The target was small ribosomal subunit protein uS5 from Clostridium botulinum, a component of the bacterial ribosome. The site lay across a set of strands and an adjoining helix, where exposed hydrophobic side chains were bordered by charged ones.

Target sequence: MRIDPSTLNLKEKVVHINRVAKVVKGGRNFRFSVLVVVGDEAGHVGVGTGKSIEIPEAIRKAIEDAKKNIVEVKTVGTTVPHDIIGKFGKGEVLIMTAKEGTGVIAGGPVRAVLELAGLKDVRAKSKGSNNPTNMVNATIDGLARLRTVEDIAKLRGKTVEEILG

Starting minibinder, 79 residues: GDDDEEIEELRKTIKKILKFLEELAKELSEEAREKLRIIEEQFREAKKENPEDSYDEVLEFAQKFIILFFNEKSDKKPQ

Backbone model:
């Protein structure tokens, strides 16, 4: 699924910055690794990383990377159409429907993804890894696999009434 | 030697980080500046405990600052 980022009104959030050692001839050099989430708050969200010896450049690279990884997020009103578990590495994120007015109930890295995807009422719990990269990617995995009843009916060549019984 | 060059490169990196944060600070709202004040206090407490190793403290401060900046920018309405 390739989505053209130039058609979207994207906002950005920086989720994490860390220093990484790069082993080179003559010793160690240090780079910065930046984790960024981009999204239009209207059903499109992406995650990217960037590395550079300078933080501003690492941020710019992370944003460019995130724009290449945008996925569509199917919603029902202000929430997700169903519960789902996203997985990435040792990261596991449970994403759950919520009533209108609940708000976004999630930890920082997961919350950034959900908000930029445009979800207004959703609950999420992170299990397993506390690594921000795994958490964000697990969230994206779950969001990308969401399907509406209309999607399921179309995929199976049936009406919504036939799917619902 | 190589150690001296590495130390000087590290000091240049710290200087660039602080300069970048100064540029970002010019765009902060008054509400965001109060959140920054809390982060600055945490930085000062950490530096008192580790006065000889300030680079890690600068990185942690920079991370918190940059995350704050992008959150505030994302929450603002377009002009």

All structures and binding outcomes described here were predicted computationally, and none was measured experimentally.

The starting binder used helices 1 and 3 to cover target V14, I17, F32, I55, P56 and I59. At the margins, binder K16 and D56 formed salt bridges with target E54 and R19, respectively. Each step mutated the reference, meaning the best design up to that point, and was compared with it.

## Step 1: Y55W/I66M

The double mutant Y55W/I66M scored far below the starting design. In binder helix 3, Y55 had rested against target R19, and I66 against target V14 and I17. The variant could not be placed reliably on the target. Either the larger ring or the more flexible methionine may have disturbed the fit, but their effects were not separated.

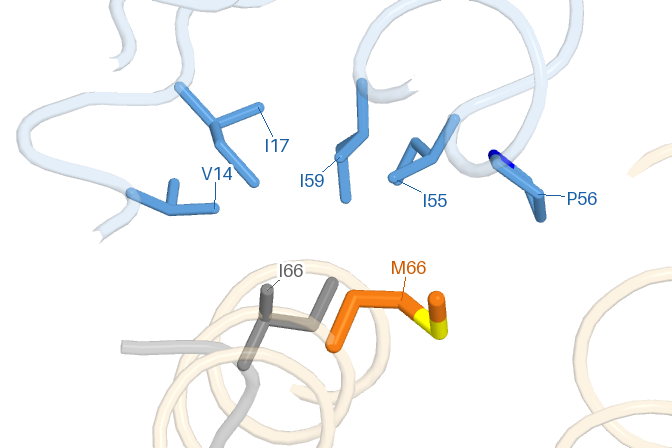
Binder I66M near target V14, I17, I55 and I59, with the old side chain in gray, the new one in orange and target residues in blue. Only one of the repeated predictions is pictured each time, with dashes for its possible hydrogen bonds; some don't hold up in repeat predictions, and the text doesn't count them.

## Step 2: I66L

I66L alone was predicted to weaken binding greatly. The isoleucine had contacted target strand residues V14 and I17, whereas the leucine variant had no dependable binding mode. Because the two side chains are isomers, the result suggested that branching mattered here and that hydrophobicity was not sufficient.

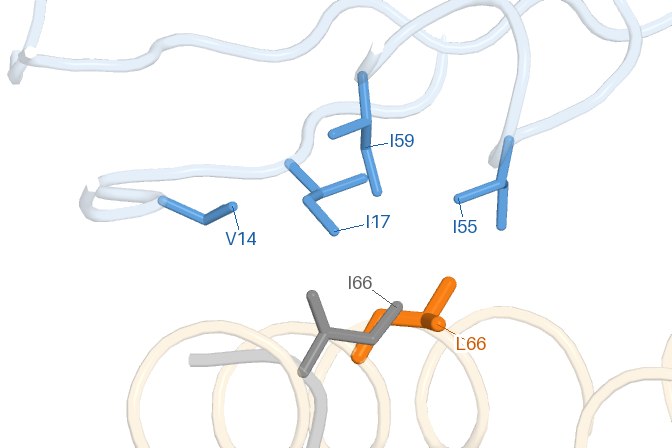
Binder I66L among target V14, I17, I55 and I59.

## Step 3: F20L

Predicted binding was sharply reduced by F20L. From binder helix 1, the phenylalanine had covered I55, P56 and I59 on the target helix. With leucine the docking became uncertain, perhaps because a smaller, nonplanar side chain could not span this patch.

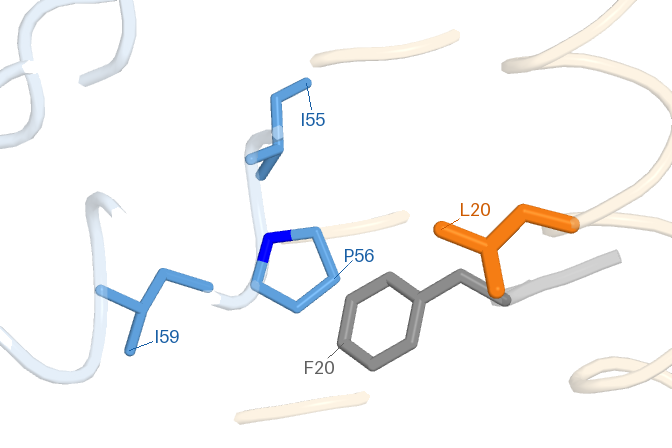
Binder F20L beside target I55, P56 and I59.

## Step 4: E6D

The E6D variant scored below the reference. In binder helix 1, E6 had only grazed target R28 and F30, while the shorter aspartate formed a salt bridge with R28 and a hydrogen bond to its backbone. Helix 3 contacts also shifted. Binder I67 and N71 gained packing on the target strand, but binder Y55, Q63 and I66 lost their respective contacts with target R19, H16 and V14. Those losses may have outweighed the gains.

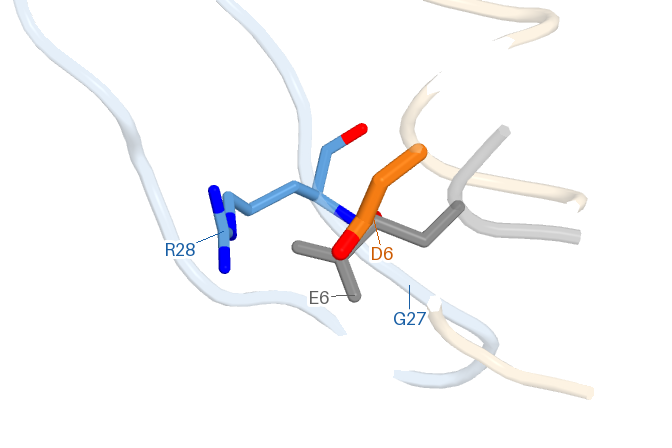
Binder E6D near target G27 and R28, with the old binder superimposed on the new pose.

## Step 5: K16Y

K16Y was predicted to weaken binding. This helix 1 position gave up its salt bridge with target E54, and the tyrosine instead lay against target F32 and I55 and hydrogen-bonded to the I55 backbone. Although salt bridges appeared elsewhere, binder T13, I17 and F20 lost their packing on target F32, I55 and I59, respectively. The ring may have displaced its neighbours from a surface they already covered.

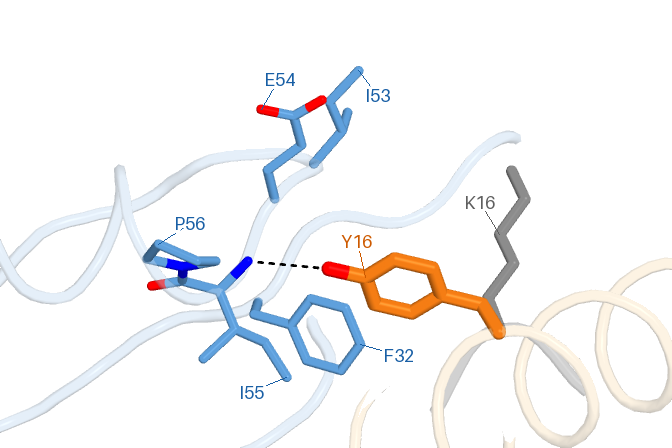
Binder K16Y with target F32, E54 and I55, the old binder overlaid on the new pose.

## Step 6: L59V/S74T

Together, L59V/S74T greatly reduced predicted binding. In binder helix 3, L59 had contacted target R19 and F32, while S74 had touched target K13 and made a backbone hydrogen bond with target K11. No reliable complex emerged for the variant. Both replacements are beta-branched and less favorable in a helix, and valine also has a shorter reach, so either could have been responsible.

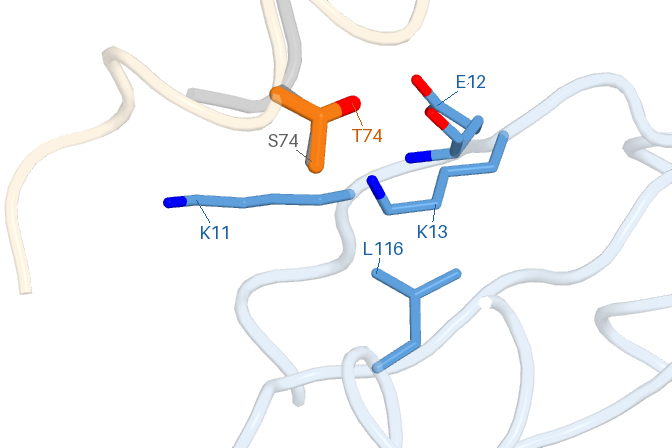
Binder S74T near target K11, E12 and K13, with the variant superimposed on the reference pose.

## Step 7: I17P/I67M

I17P/I67M scored far below the reference. Binder I17 had sat against target F32 and I55, and binder I67 against target V14, but the mutant's position on the target was unresolved. Proline lacks a backbone amide hydrogen and plausibly distorted helix 1, although a contribution from the methionine in helix 3 could not be excluded.

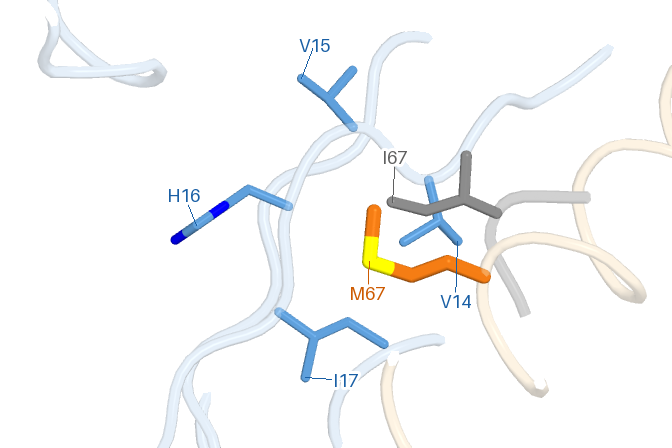
Binder I67M alongside target V14, V15, H16 and I17.

## Step 8: I17N/I66L

With I17N/I66L, predicted binding was again much reduced. Binder I17 had contacted target F32 and I55, and binder I66 target V14 and I17; the variant gave no trustworthy arrangement to compare. A polar asparagine would be expected to suit this hydrophobic surface poorly. However, I66L had caused a large drop by itself, so the cost of I17N remained unknown.

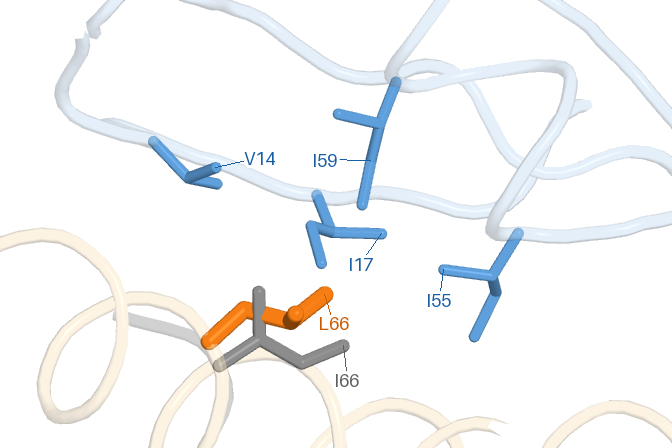
The I66L mutation of this binder pair, with target V14, I17, I55 and I59.

## Step 9: F20M

The F20M mutant scored far below the reference, which was still the starting design. Replacing the ring that had covered target I55, P56 and I59 left the binding mode uncertain. Methionine and leucine are both hydrophobic, so their similar outcomes pointed to a need for a broad aromatic face at binder position 20.

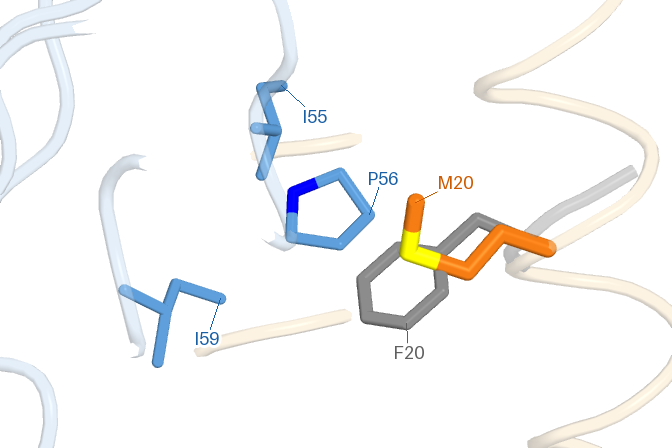
Binder F20M against target I55, P56 and I59, with the variant overlaid on the reference pose.

## Step 10: F70Y

F70Y was predicted to strengthen binding greatly. In binder helix 3, the tyrosine retained the phenylalanine's packing on target E12, V14 and I59 and added a hydrogen bond to E12. It probably suited this boundary by offering a ring to the hydrophobic residues and a hydroxyl to the acidic one.

Elsewhere, binder L10, Q63 and I67 gained packing on target F30, F32 and H16, respectively. Binder Y55 left target R19, and binder Q63 lost its hydrogen bonds to target H16 and the target I17 backbone. The F70Y variant became the reference.

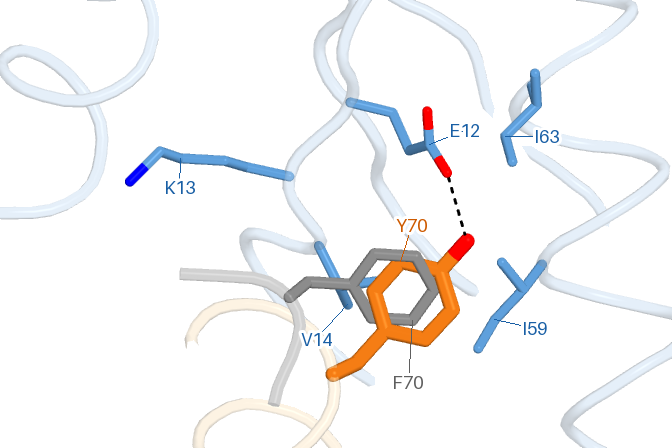
Binder F70Y surrounded by target E12, V14, I59 and I63.

## Step 11: K73E

The charge reversal K73E scored far below the new reference. K73, in binder helix 3, had made no persistent contact with the target, yet the mutant could not be docked with confidence. The contacts did not explain this result.

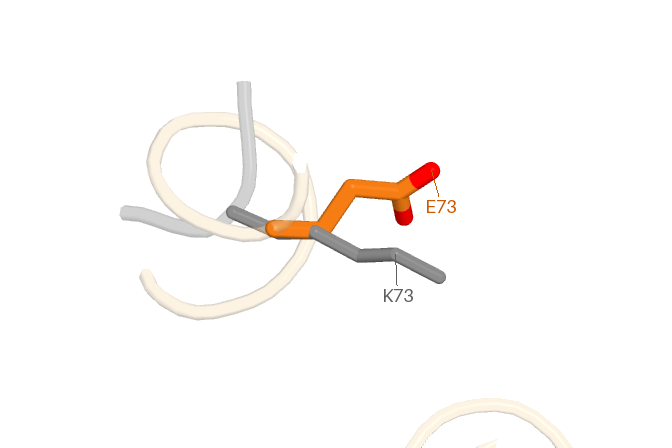
Binder K73E, with no target residue close enough to be drawn.

## Step 12: F20Y/L59N

Combining F20Y/L59N reduced predicted binding substantially. At binder position 20, phenylalanine had contacted target P56 and I59, whereas tyrosine contacted I55 and P56. Binder L59 had lain against target R19 and F32, but asparagine scarcely reached R19. Binder L10 also moved from target F30 to R19, and binder I17 lost target I55. Poorer hydrophobic coverage was a plausible cause, though this step isolated neither mutation.

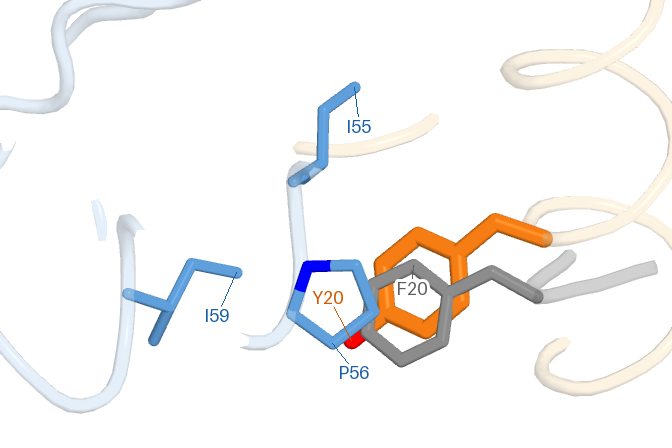
Binder F20Y next to target I55, P56 and I59.

## Step 13: F20Y/Q63M

Predicted binding was improved by F20Y/Q63M. Binder Y20 kept the ring contacts with target P56 and I59. In helix 3, M63 preserved the glutamine's packing on target I17 and F32 and also reached target R19. The glutamine had no hydrogen bonds to the target in the reference, so a nonpolar side chain of similar length may have matched these surroundings better. Neither mutation was tested alone, and both were carried forward with F70Y as the reference.

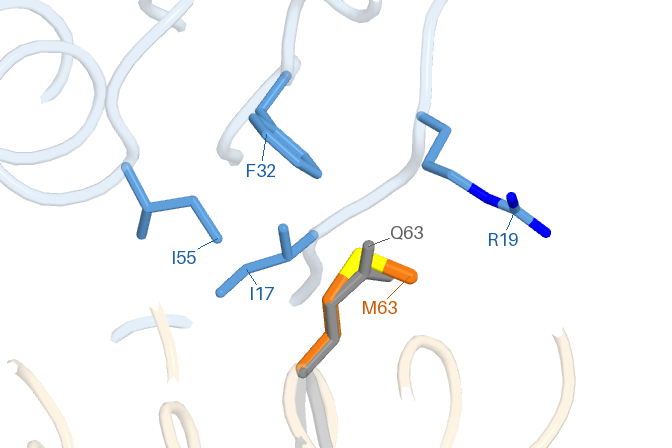
Binder Q63M amid target I17, R19, F32 and I55.

## Step 14: L59N

On its own, L59N scored below the updated reference. The asparagine still touched target R19 and gained a hydrogen bond to it, but lacked the leucine's contact with target F32. The salt bridge from neighbouring binder E60 to target R19 also disappeared. The new hydrogen bond apparently did not repay these losses, consistent with L59N having contributed to the drop in step 12.

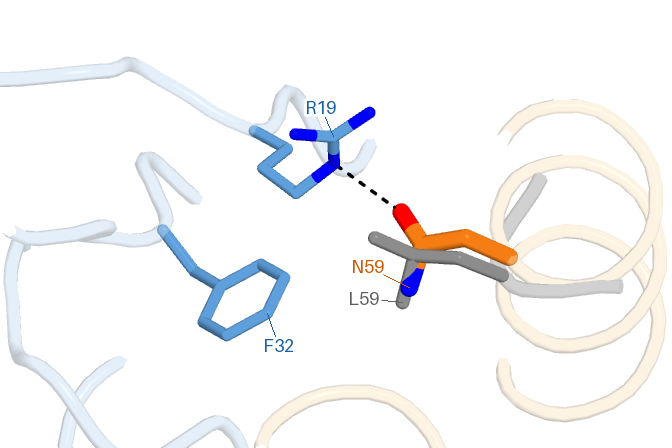
Binder L59N facing target R19 and F32.

## Step 15: I17L/P78R

I17L/P78R left predicted binding essentially unchanged. Binder L17 contacted target F32 and I55, as the isoleucine had. In the binder's terminal loop, P78 had lacked a stable partner, whereas arginine touched target K11 and hydrogen-bonded to the backbone of target L10. Binder Y20 gained contact with target I55, while binder E6 lost its salt bridge with target R28. Leucine appeared tolerable in this combination, but the reference was retained.

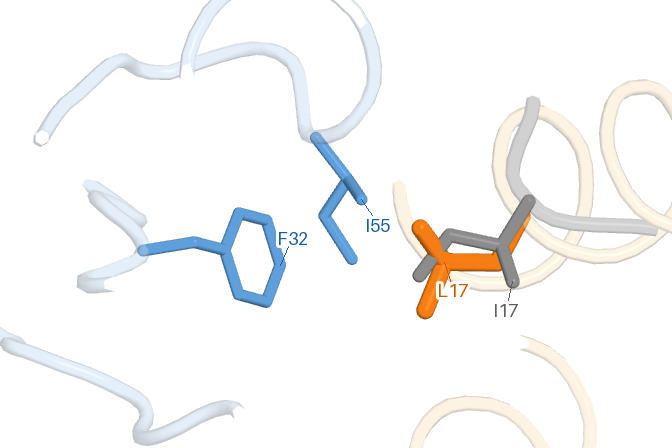
Binder I17L beside target F32 and I55.

## Step 16: E9Q/P78R

The E9Q/P78R variant scored about level with the reference. Neither original residue had engaged the target consistently. In binder helix 1, Q9 only brushed target R28 and N29, and E6 exchanged its salt bridge with R28 for a hydrogen bond to that residue's backbone. Binder R78 contacted target K11 and paired with target E41, but also approached the positive target K13, which may have offset the attraction. Neither mutation was kept.

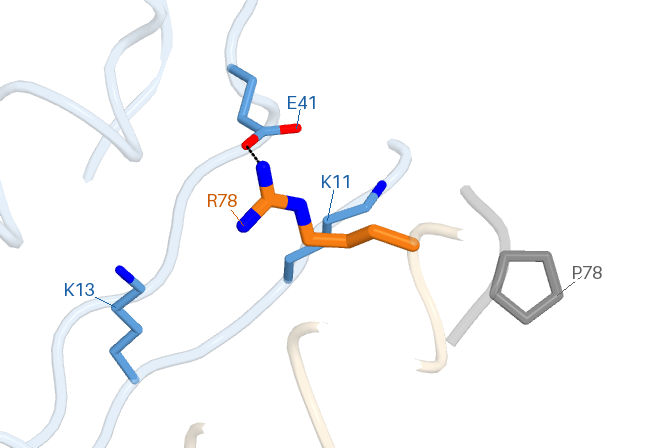
Binder P78R near target K11, K13 and E41.

## Final design and target preferences

The best design was that of step 13, which carried F20Y/Q63M/F70Y and scored far above the start, with a confidently predicted interface.

Final sequence: GDDDEEIEELRKTIKKILKYLEELAKELSEEAREKLRIIEEQFREAKKENPEDSYDEVLEFAMKFIILFYNEKSDKKPQ

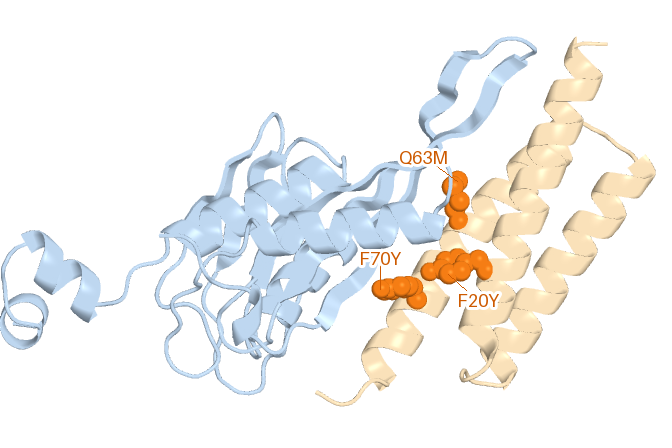
The final complex, with the target in pale blue, the binder in pale orange and the side chains that differ from the start as orange spheres.

The predictions favored a closely fitted hydrophobic face on binder helices 1 and 3. It comprised an aromatic ring at position 20 over target P56 and I59, isoleucine or possibly leucine at 17 against target F32 and I55, and leucine at 59 across target R19 and F32. Binder isoleucines 66 and 67 lay along the target strand, and methionine at 63 was favored in combination with Y20. The clearest single gain came from tyrosine at binder position 70, which combined packing on target V14 and I59 with a hydrogen bond to target E12. Around this core, acidic binder residues met basic target ones: E6 with R28, D56 and E60 with R19, and D75 with K13.

The predictions disfavored leucine or methionine at binder position 20, leucine at 66, asparagine at 59, tyrosine at 16, aspartate at 6 and charge reversal at 73. Proline or asparagine at 17 and valine at 59 were also suspect, though seen only in double mutants. Added polar contacts at the periphery brought no predicted gain, and designs generally fared better when the central packing was preserved.